The starting design was a 73-residue, three-helix minibinder, modelled with all three helices against a bacterial Fe-S hydro-lyase tartrate dehydratase beta-type catalytic domain-containing protein.

Target sequence: MNNFLKLKIGDEILLNGAVFTLRDRAHLFLLKNEFPKIRNSIIFHCGPLLAGDEIISAGPTTSARFNSYTPELIEKYSIRAIIGKGGMDDNVLKKMRGKVVYFSAIGGAGALYAKCMKVIHVYKRVFGMAEAIWELEVKDFPVIVTMDAWGNSLHKEILEQSFLQSL

Starting binder: SKAAEYRHQAASLLYDEARGKELVKKFAEKVADDDDDDDDEDAVALKVLRQPIRKLTKLVKLFRRERRREERQ

Here is the predicted structure of the unmutated complex.
Amino acid sequence: MNNFLKLKIGDEILLNGAVFTLRDRAHLFLLKNEFPKIRNSIIFHCGPLLAGDEIISAGPTTSARFNSYTPELIEKYSIRAIIGKGGMDDNVLKKMRGKVVYFSAIGGAGALYAKCMKVIHVYKRVFGMAEAIWELEVKDFPVIVTMDAWGNSLHKEILEQSFLQSL
Amino acid sequence: SKAAEYRHQAASLLYDEARGKELVKKFAEKVADDDDDDDDEDAVALKVLRQPIRKLTKLVKLFRRERRREERQ
């Protein structure tokens, strides 16, 4: 199991291994129920589009939608990393410290990202295709660290620099 | 300032999905024009996806370096 905790904002990597997709219904389910398979895993903020077993599109969705769920989810399941877009808030950043790295993927590239992944399993398919928990194997999945386990957030630094420039 | 310019460009790639789509299309067209029929589709997809990530990585490093320089001033 690779140690992401040494990564810093600005580091790019190619991810390999299993990730679990989570949107709104999946987050709620995980908070109210036990789902041991997701322990020590990588979460991907994504509602994929599939045809049968073939992934047609699997790009990131906006992570800020999940700010309220994520501190508890990190603690409950010992989440190792989060993949999304747009970053997450300070409450999430605080909980990430020493535990979690957040990777940004490029929005609008879902069809290309689908080429890097295949379905291992699906859970809670009754939630609908986009809302189900998809266990995906990713191969050479390109991402950049934009929030690290050291307490740094590129998203926050961008906002602070904008404020300082306006003085 | 240079930090502000790098910040703006980085923010565009991080937050503007339309800009991300535009760049991915441009890189995909460039790779297809230079590509022959022997290239693996997965290798082509990786090549295309890596470009906006590499661009963002460079912008982040430049932004952080220039911000630190300006803070020392």
């Amino acid at each position: 199991m690779n140690n992401f905790l040494k990564l810093k904002i600005g580091d790019e990597i190619l991810l390999n291994g299993a990730v679990f997709t989570l949107r709104d219904r999946a987050h709620l389910f995980l908070l109210k129920n036990e789902f041991p398979k997701i322990r020590n895993s990588i979460i991907f903020h994504c509602g994929p589009l599939l045809a049968g077993d073939e992934i047609i599109s699997a790009g990131p969705t906006t992570s800020a939608r999940f700010n309220s769920y994520t501190p508890e989810l990190i603690e409950k399941y010992s989440i190792r990393a989060i993949i999304g877009k747009g970053g997450m808030d300070d409450n999430v950043l605080k909980k990430m410290r020493g535990k979690v790295v957040y990777f940004s993927a490029i929005g609008g590239a879902g069809a290309l990202y689908a080429k890097c992944m295949k379905v291992i399993h699906v859970y809670k398919r009754v939630f609908g295709m986009a809302e189900a928990i998809w266990e995906l194997e990713v191969k050479d999945f390109p991402v950049i660290v934009t929030m690290d386990a050291w307490g740094n957030s590129l998203h926050k630094e961008i906002l602070e620099q904008s404020f300082l420039q306006s003085l | 300032s240079k930090a502000a310019e790098y910040r703006h460009q980085a923010a565009s790639l991080l937050y503007d999905e339309a800009r991300g789509k535009e760049l991915v299309k441009k890189f995909a067209e460039k790779v297809a024009d230079d590509d022959d029929d022997d290239d693996d589709e997965d290798a082509v997809a990786l090549k295309v996806l890596r470009q906006p990530i590499r661009k963002l990585t460079k912008l982040v490093k430049l932004f952080r370096r220039e911000r630190r320089r300006e803070e020392r001033q």

The binder's helix 3 supplied most of the interface, laying L49 and I53 on a largely hydrophobic patch and reaching a target helix with F63 and R67. Helix 1 met that same target helix, while helix 2 lay by the target loops carrying K85 and G108. All structures and binding outcomes here were computed, and none was measured. Each variant was made from, and compared with, the best design so far, called the reference.

## Variant 1: A4Q, E41R, L49P, R67F

With A4Q, E41R, L49P and R67F, predicted recognition of the target was far poorer than in the reference. The variant could not be placed reliably. Proline probably disturbed helix 3 where L49 had met target L112, Y113 and P142, but the salt bridges to target K115 and E157 also lost their binder partners, so no single mutation could be blamed.

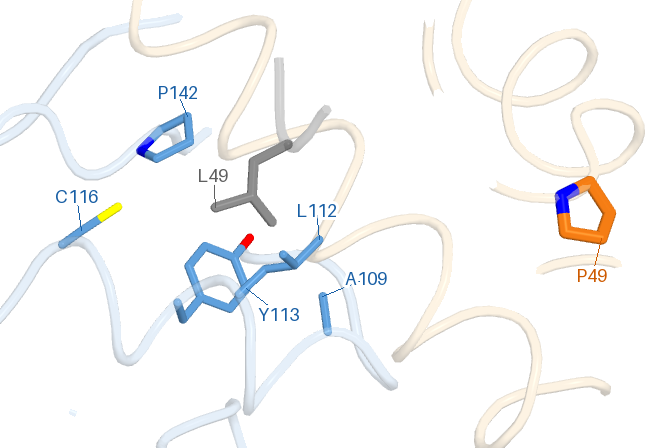
L49P overlaid on the earlier pose near target L112, Y113 and P142, with the old side chain gray, the new one orange and target residues blue. In every panel, a dashed line is a polar contact in that particular model; the discussion ignores those that don't recur across predictions.

## Variant 2: E17A, D42S, R50A, R54V

Set against the reference, the variant with E17A, D42S, R50A and R54V had inferior modelled binding. Binder E17 and R50 had formed salt bridges with target K85 and E12, which alanine cannot do. That was a plausible cause, though four mutations and an uncertain pose left it unproven.

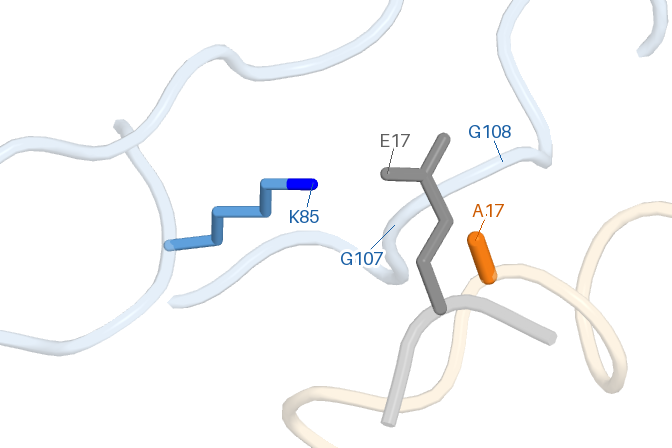
E17A beside target K85, G107 and G108.

## Variant 3: R7K

R7K on helix 1 increased predicted affinity. Lysine kept arginine's contacts with target I158 and Q161 and made a hydrogen bond to S162, perhaps because the shorter side chain put its charged tip nearer the hydroxyl. This variant became the reference.

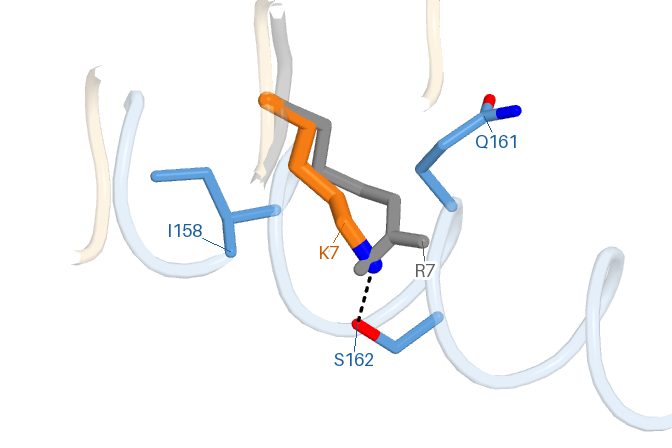
R7K beside target I158, Q161 and S162.

## Variant 4: K7T, E17Y, L49K, R50I

With K7T, E17Y, L49K and R50I in place, the binder was expected to bind far worse. No dependable pose emerged. The mutations removed the partners of target K85 and E12 and put a charge where L49 had met hydrophobic target side chains, any of which could have contributed.

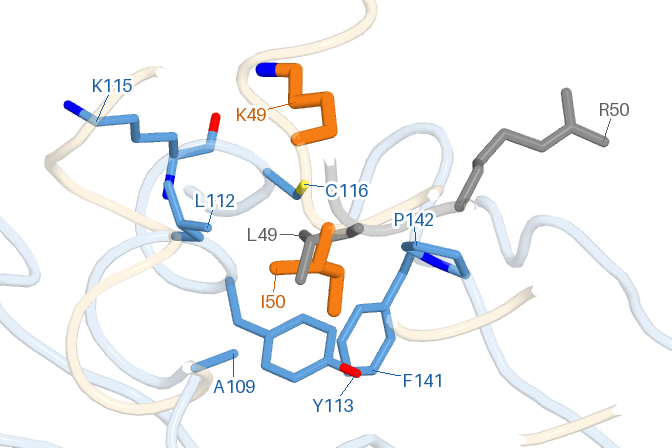
L49K and R50I overlaid on the earlier pose near target L112, Y113 and P142.

## Variant 5: R67G

In the R67G variant, computed recognition was much poorer than in the reference. Late in helix 3, R67 had rested against target E157 and paired with E160. Glycine held no lasting contact, binder F63 lost target E157 and Q161, and binder Y15 lost I158. Both the missing charge and glycine's tendency to loosen helices may have mattered.

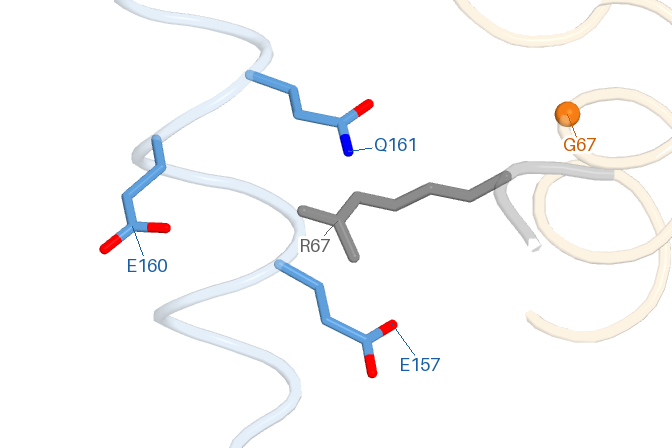
R67G beside target E157, E160 and Q161.

## Variant 6: I53K

Compared with the reference, I53K was far inferior in predicted binding. From the middle of helix 3, I53 had touched target E12, I106, P142, V143 and I144. The variant had no trustworthy placement, probably because burying a charge on that mostly nonpolar surface was too costly.

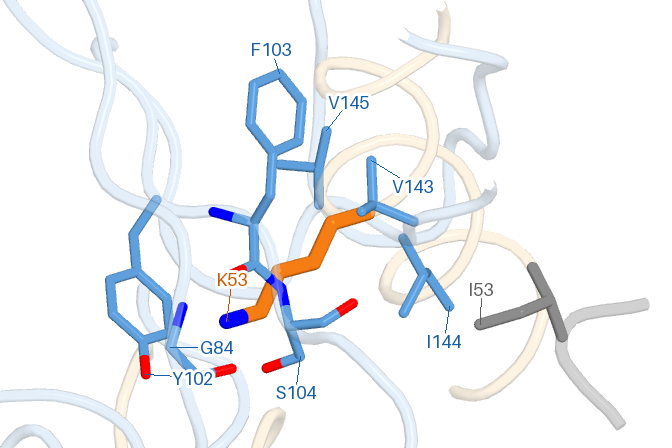
I53K overlaid on the earlier pose near target S104, V143 and I144.

## Variant 7: L49V

L49V sharply decreased modelled affinity. Valine still met target Y113 and P142 but no longer reached L112, and over on helix 1, K7 and Y15 lost contacts too. A shorter, beta-branched side chain may have changed how the whole binder sat.

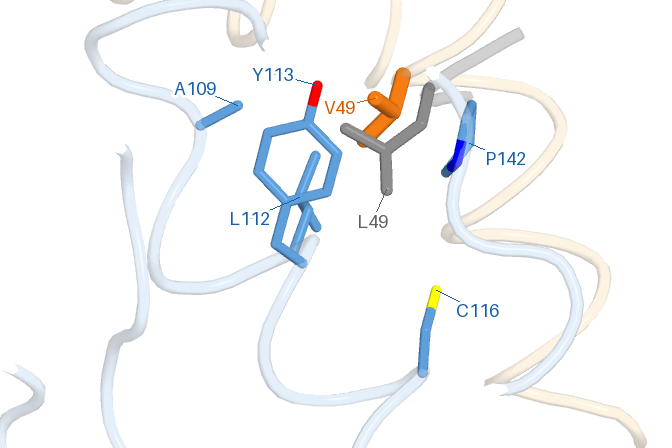
L49V beside target L112, Y113 and P142.

## Variant 8: L49F

With L49F, the binder was predicted to bind worse than the reference. Phenylalanine kept leucine's partners and added target C116, while binder V24 gained target A109, so the contacts did not explain the drop. Together with the valine result, it suggested a site suited to leucine's particular shape.

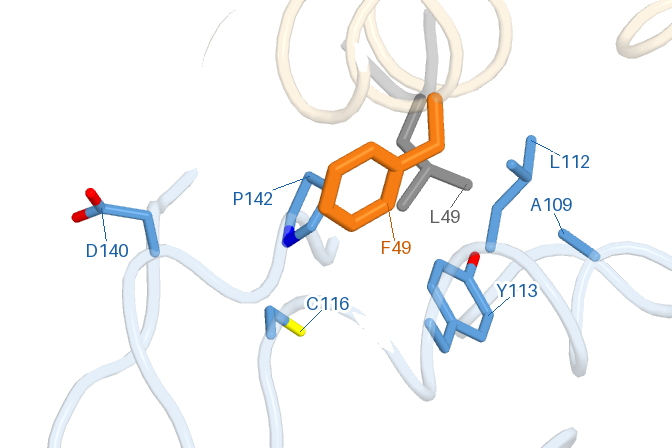
L49F beside target L112, Y113, C116 and P142.

## Variant 9: A10V

In the A10V variant, predicted recognition improved over the reference. Alanine on helix 1 had made no consistent contact, whereas valine grazed target L154 and I158. A little more nonpolar bulk plausibly filled space by those side chains, although binder Y15 lost some packing against target H155. A10V was carried forward alongside R7K.

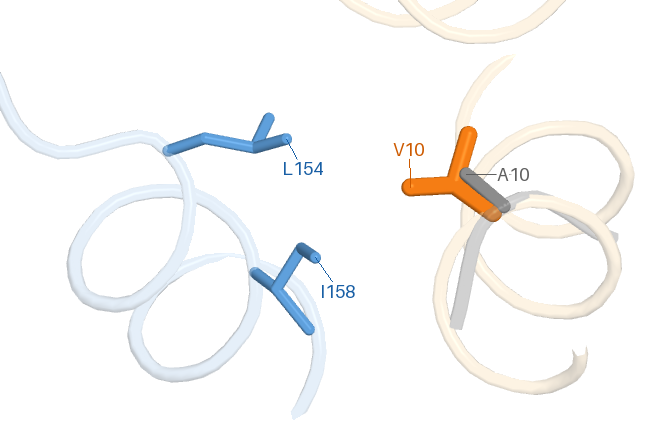
A10V beside target L154 and I158.

## Variant 10: L46K

Set against the new reference, L46K was about indistinguishable in computed binding. Lysine on helix 3 kept the contact with target D140, added a salt bridge to it and reached C116. The cost of taking water away from the charges may have offset their attraction. The mutation was not kept.

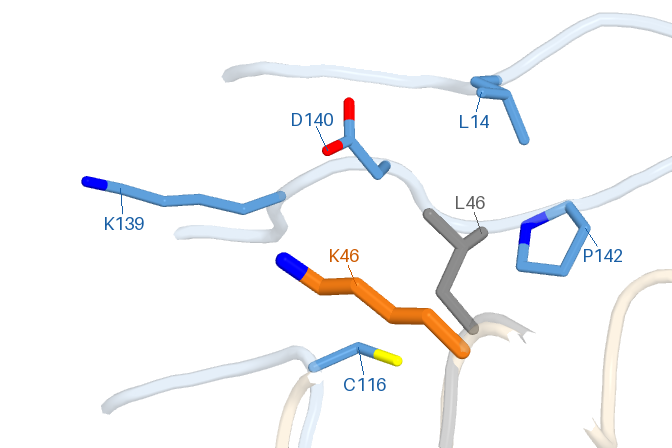
L46K beside target C116 and D140.

## Variant 11: K7R, L13I, E17D, K58R

K7R, L13I, E17D and K58R together left predicted affinity roughly matched to the reference. R7 lacked lysine's hydrogen bonds to target S162 and Q165, and D17 lost the salt bridge to target K85. I13 stayed marginal and R58 stayed off the interface. Meanwhile, binder L14 gained a backbone hydrogen bond with target G86 and a contact with T146, which may have compensated. The reference was unchanged.

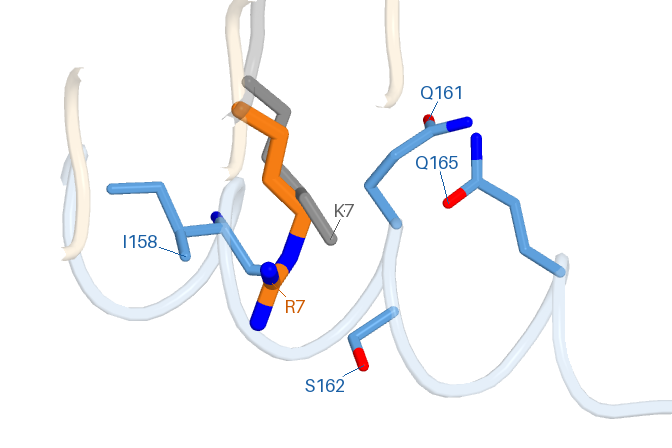
K7R beside target I158, Q161, S162 and Q165.

## Variant 12: E17D

With E17D alone, the binder was expected to bind worse. Aspartate kept the charge on helix 2 but, one methylene shorter, no longer held target K85 or G107. Binder D16 took over both contacts, apparently without making up the loss, and binder K21 let go of target G108. The other mutations in variant 11 had therefore probably masked a real cost.

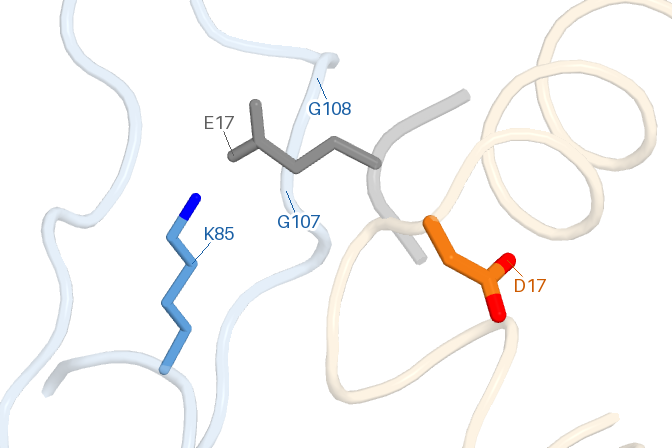
E17D beside target K85, G107 and G108.

## Variant 13: I53L

In the I53L variant, modelled recognition was about equal to that of the reference. Leucine met the same target residues, including I106, P142 and I144, though binder P52 slipped off I106. Given the lysine result, hydrophobicity seemed to matter more here than branching. I53 was retained.

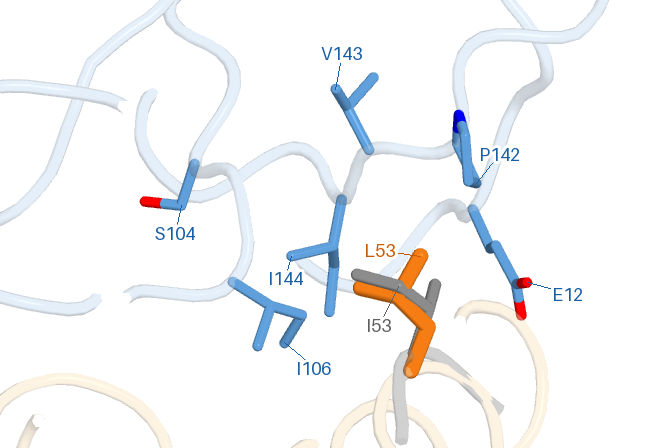
I53L beside target E12, I106, P142, V143 and I144.

## Variant 14: E17Y

Against the reference, E17Y showed far inferior predicted binding. Tyrosine lay against target I106 instead of pairing with K85, and on helix 1, K7 lost target Q161 and its hydrogen bond to S162, while Y15 lost G86. The neutral ring apparently could not replace the charge pair and shifted the binder's seating.

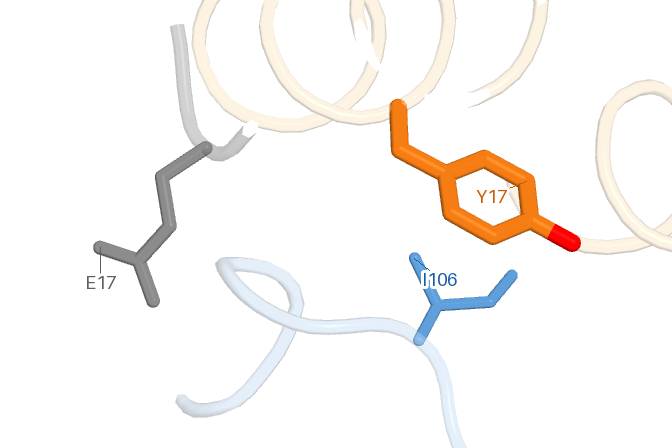
E17Y near target I106, with the old binder overlaid on the new pose.

## Variant 15: F63T

F63T greatly decreased computed affinity. The ring on helix 3 had spanned target L154, E157, I158 and Q161, and threonine kept hold of none of them. Binder Y15 and R67 also lost packing on that target helix, suggesting that the large nonpolar side chain supported the contacts around it.

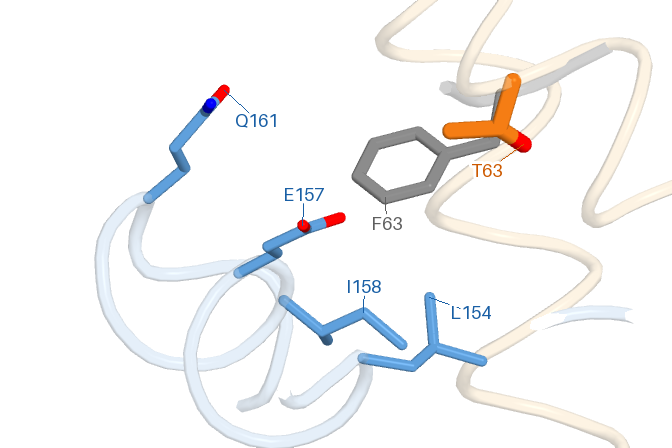
F63T beside target L154, E157, I158 and Q161.

## Variant 16: H8N

With H8N in place, the binder was predicted to bind about the same. Either side chain on helix 1 only brushed target Q165, as would fit a tolerant edge position. A salt bridge appeared between binder R67 and target E160 without evident benefit, and the mutation was dropped.

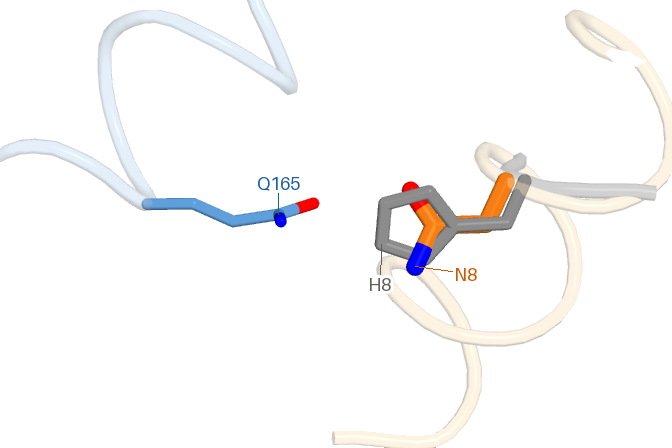
H8N beside target Q165.

## Variant 17: K7R, F27Y, P52M, R64H

With K7R, F27Y, P52M and R64H, predicted recognition improved over the reference. M52 touched target I106 as proline had, and binder A45 gained target L112. H64 made a hydrogen bond to target E157 in place of arginine's salt bridge and its contact with I9. R7 gave up lysine's hydrogen bonds, and Y27 stayed clear of the target.

Replacing a proline inside helix 3 may have steadied it, but no variant isolated P52M. Nor did the contacts clearly explain the gain, since binder Y15 and F63 both lost some. All four mutations passed into the reference.

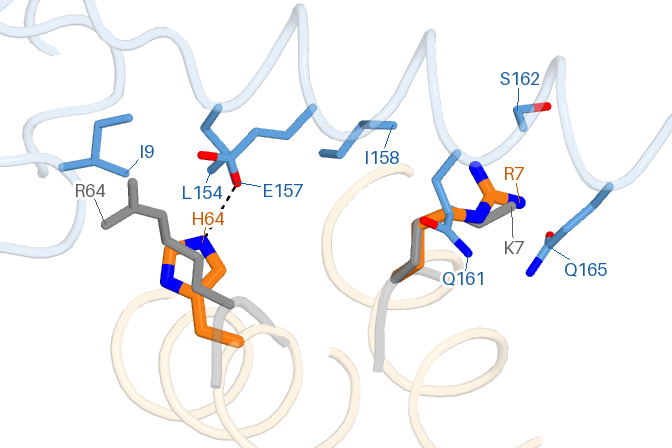
K7R and R64H near target I9, E157, I158, Q161 and S162.

## Variant 18: D16G

Set against that reference, D16G was far inferior in modelled binding. D16 sat in the loop between helices 1 and 2 with no persistent target contact, so direct contacts offered no explanation. The variant's pose was uncertain, and glycine may have loosened the turn that positioned binder Y15 and E17.

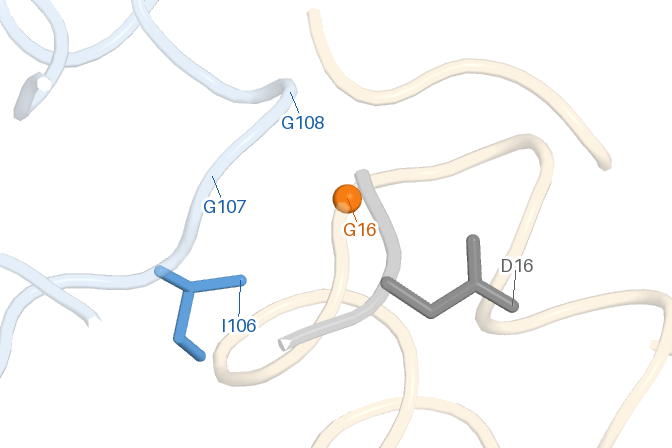
D16G overlaid on the earlier pose near target I106, G107 and G108.

## Variant 19: Y15D

Y15D decreased predicted affinity relative to the reference. At the end of helix 1, tyrosine had leaned on target G86 and hydrogen-bonded to H155. Aspartate only skimmed G86, and binder L14 lost target H155 as well. The small charged side chain probably lacked the reach and surface to stand in for the ring.

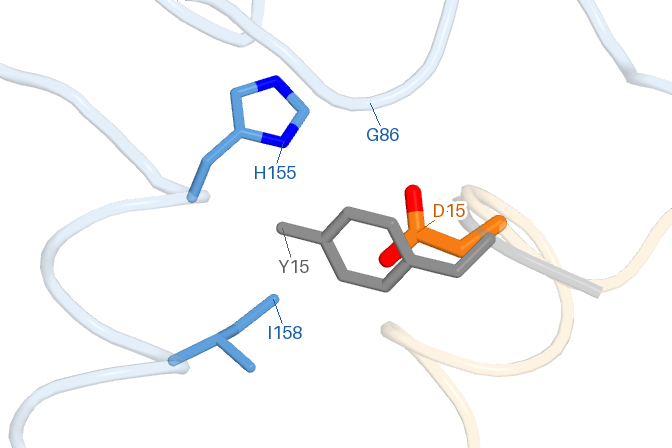
Y15D beside target G86, H155 and I158.

## The final design

The best design overall was variant 17, with far better predicted binding than the start and a confidently modelled interface. It carried A10V, F27Y, P52M and R64H, while position 7 had returned to arginine.

Final binder: SKAAEYRHQVASLLYDEARGKELVKKYAEKVADDDDDDDDEDAVALKVLRQMIRKLTKLVKLFHRERRREERQ

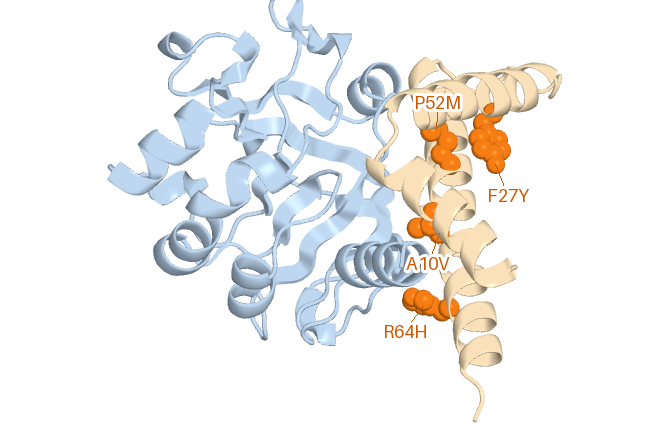
The whole final complex, with the target pale blue, the binder pale orange and side chains that differ from the start as orange spheres.

## What this target wanted

The predictions favored a hydrophobic center on binder helix 3: leucine at 49 against target L112, Y113 and P142, and isoleucine or leucine at 53 against target I106 and P142 to I144. Along the target helix beginning at L154, they favored a binder with phenylalanine at 63, arginine at 67, tyrosine at 15 and valine at 10. Glutamate was preferred at binder position 17, apparently for having both the charge and the length to pair with target K85.

There was more freedom at binder positions 8 and 46. Lysine beat arginine at 7 when tested alone, though the best design had arginine, and Y27, M52 and H64 were supported only as part of a group.

The predictions argued against a charge at 53, a smaller or bulkier residue at 49, a shorter or aromatic one at 17, and small replacements at 15, 63 or 67. They also disfavored glycine at loop position 16, even though the aspartate it replaced had no firm hold on the target.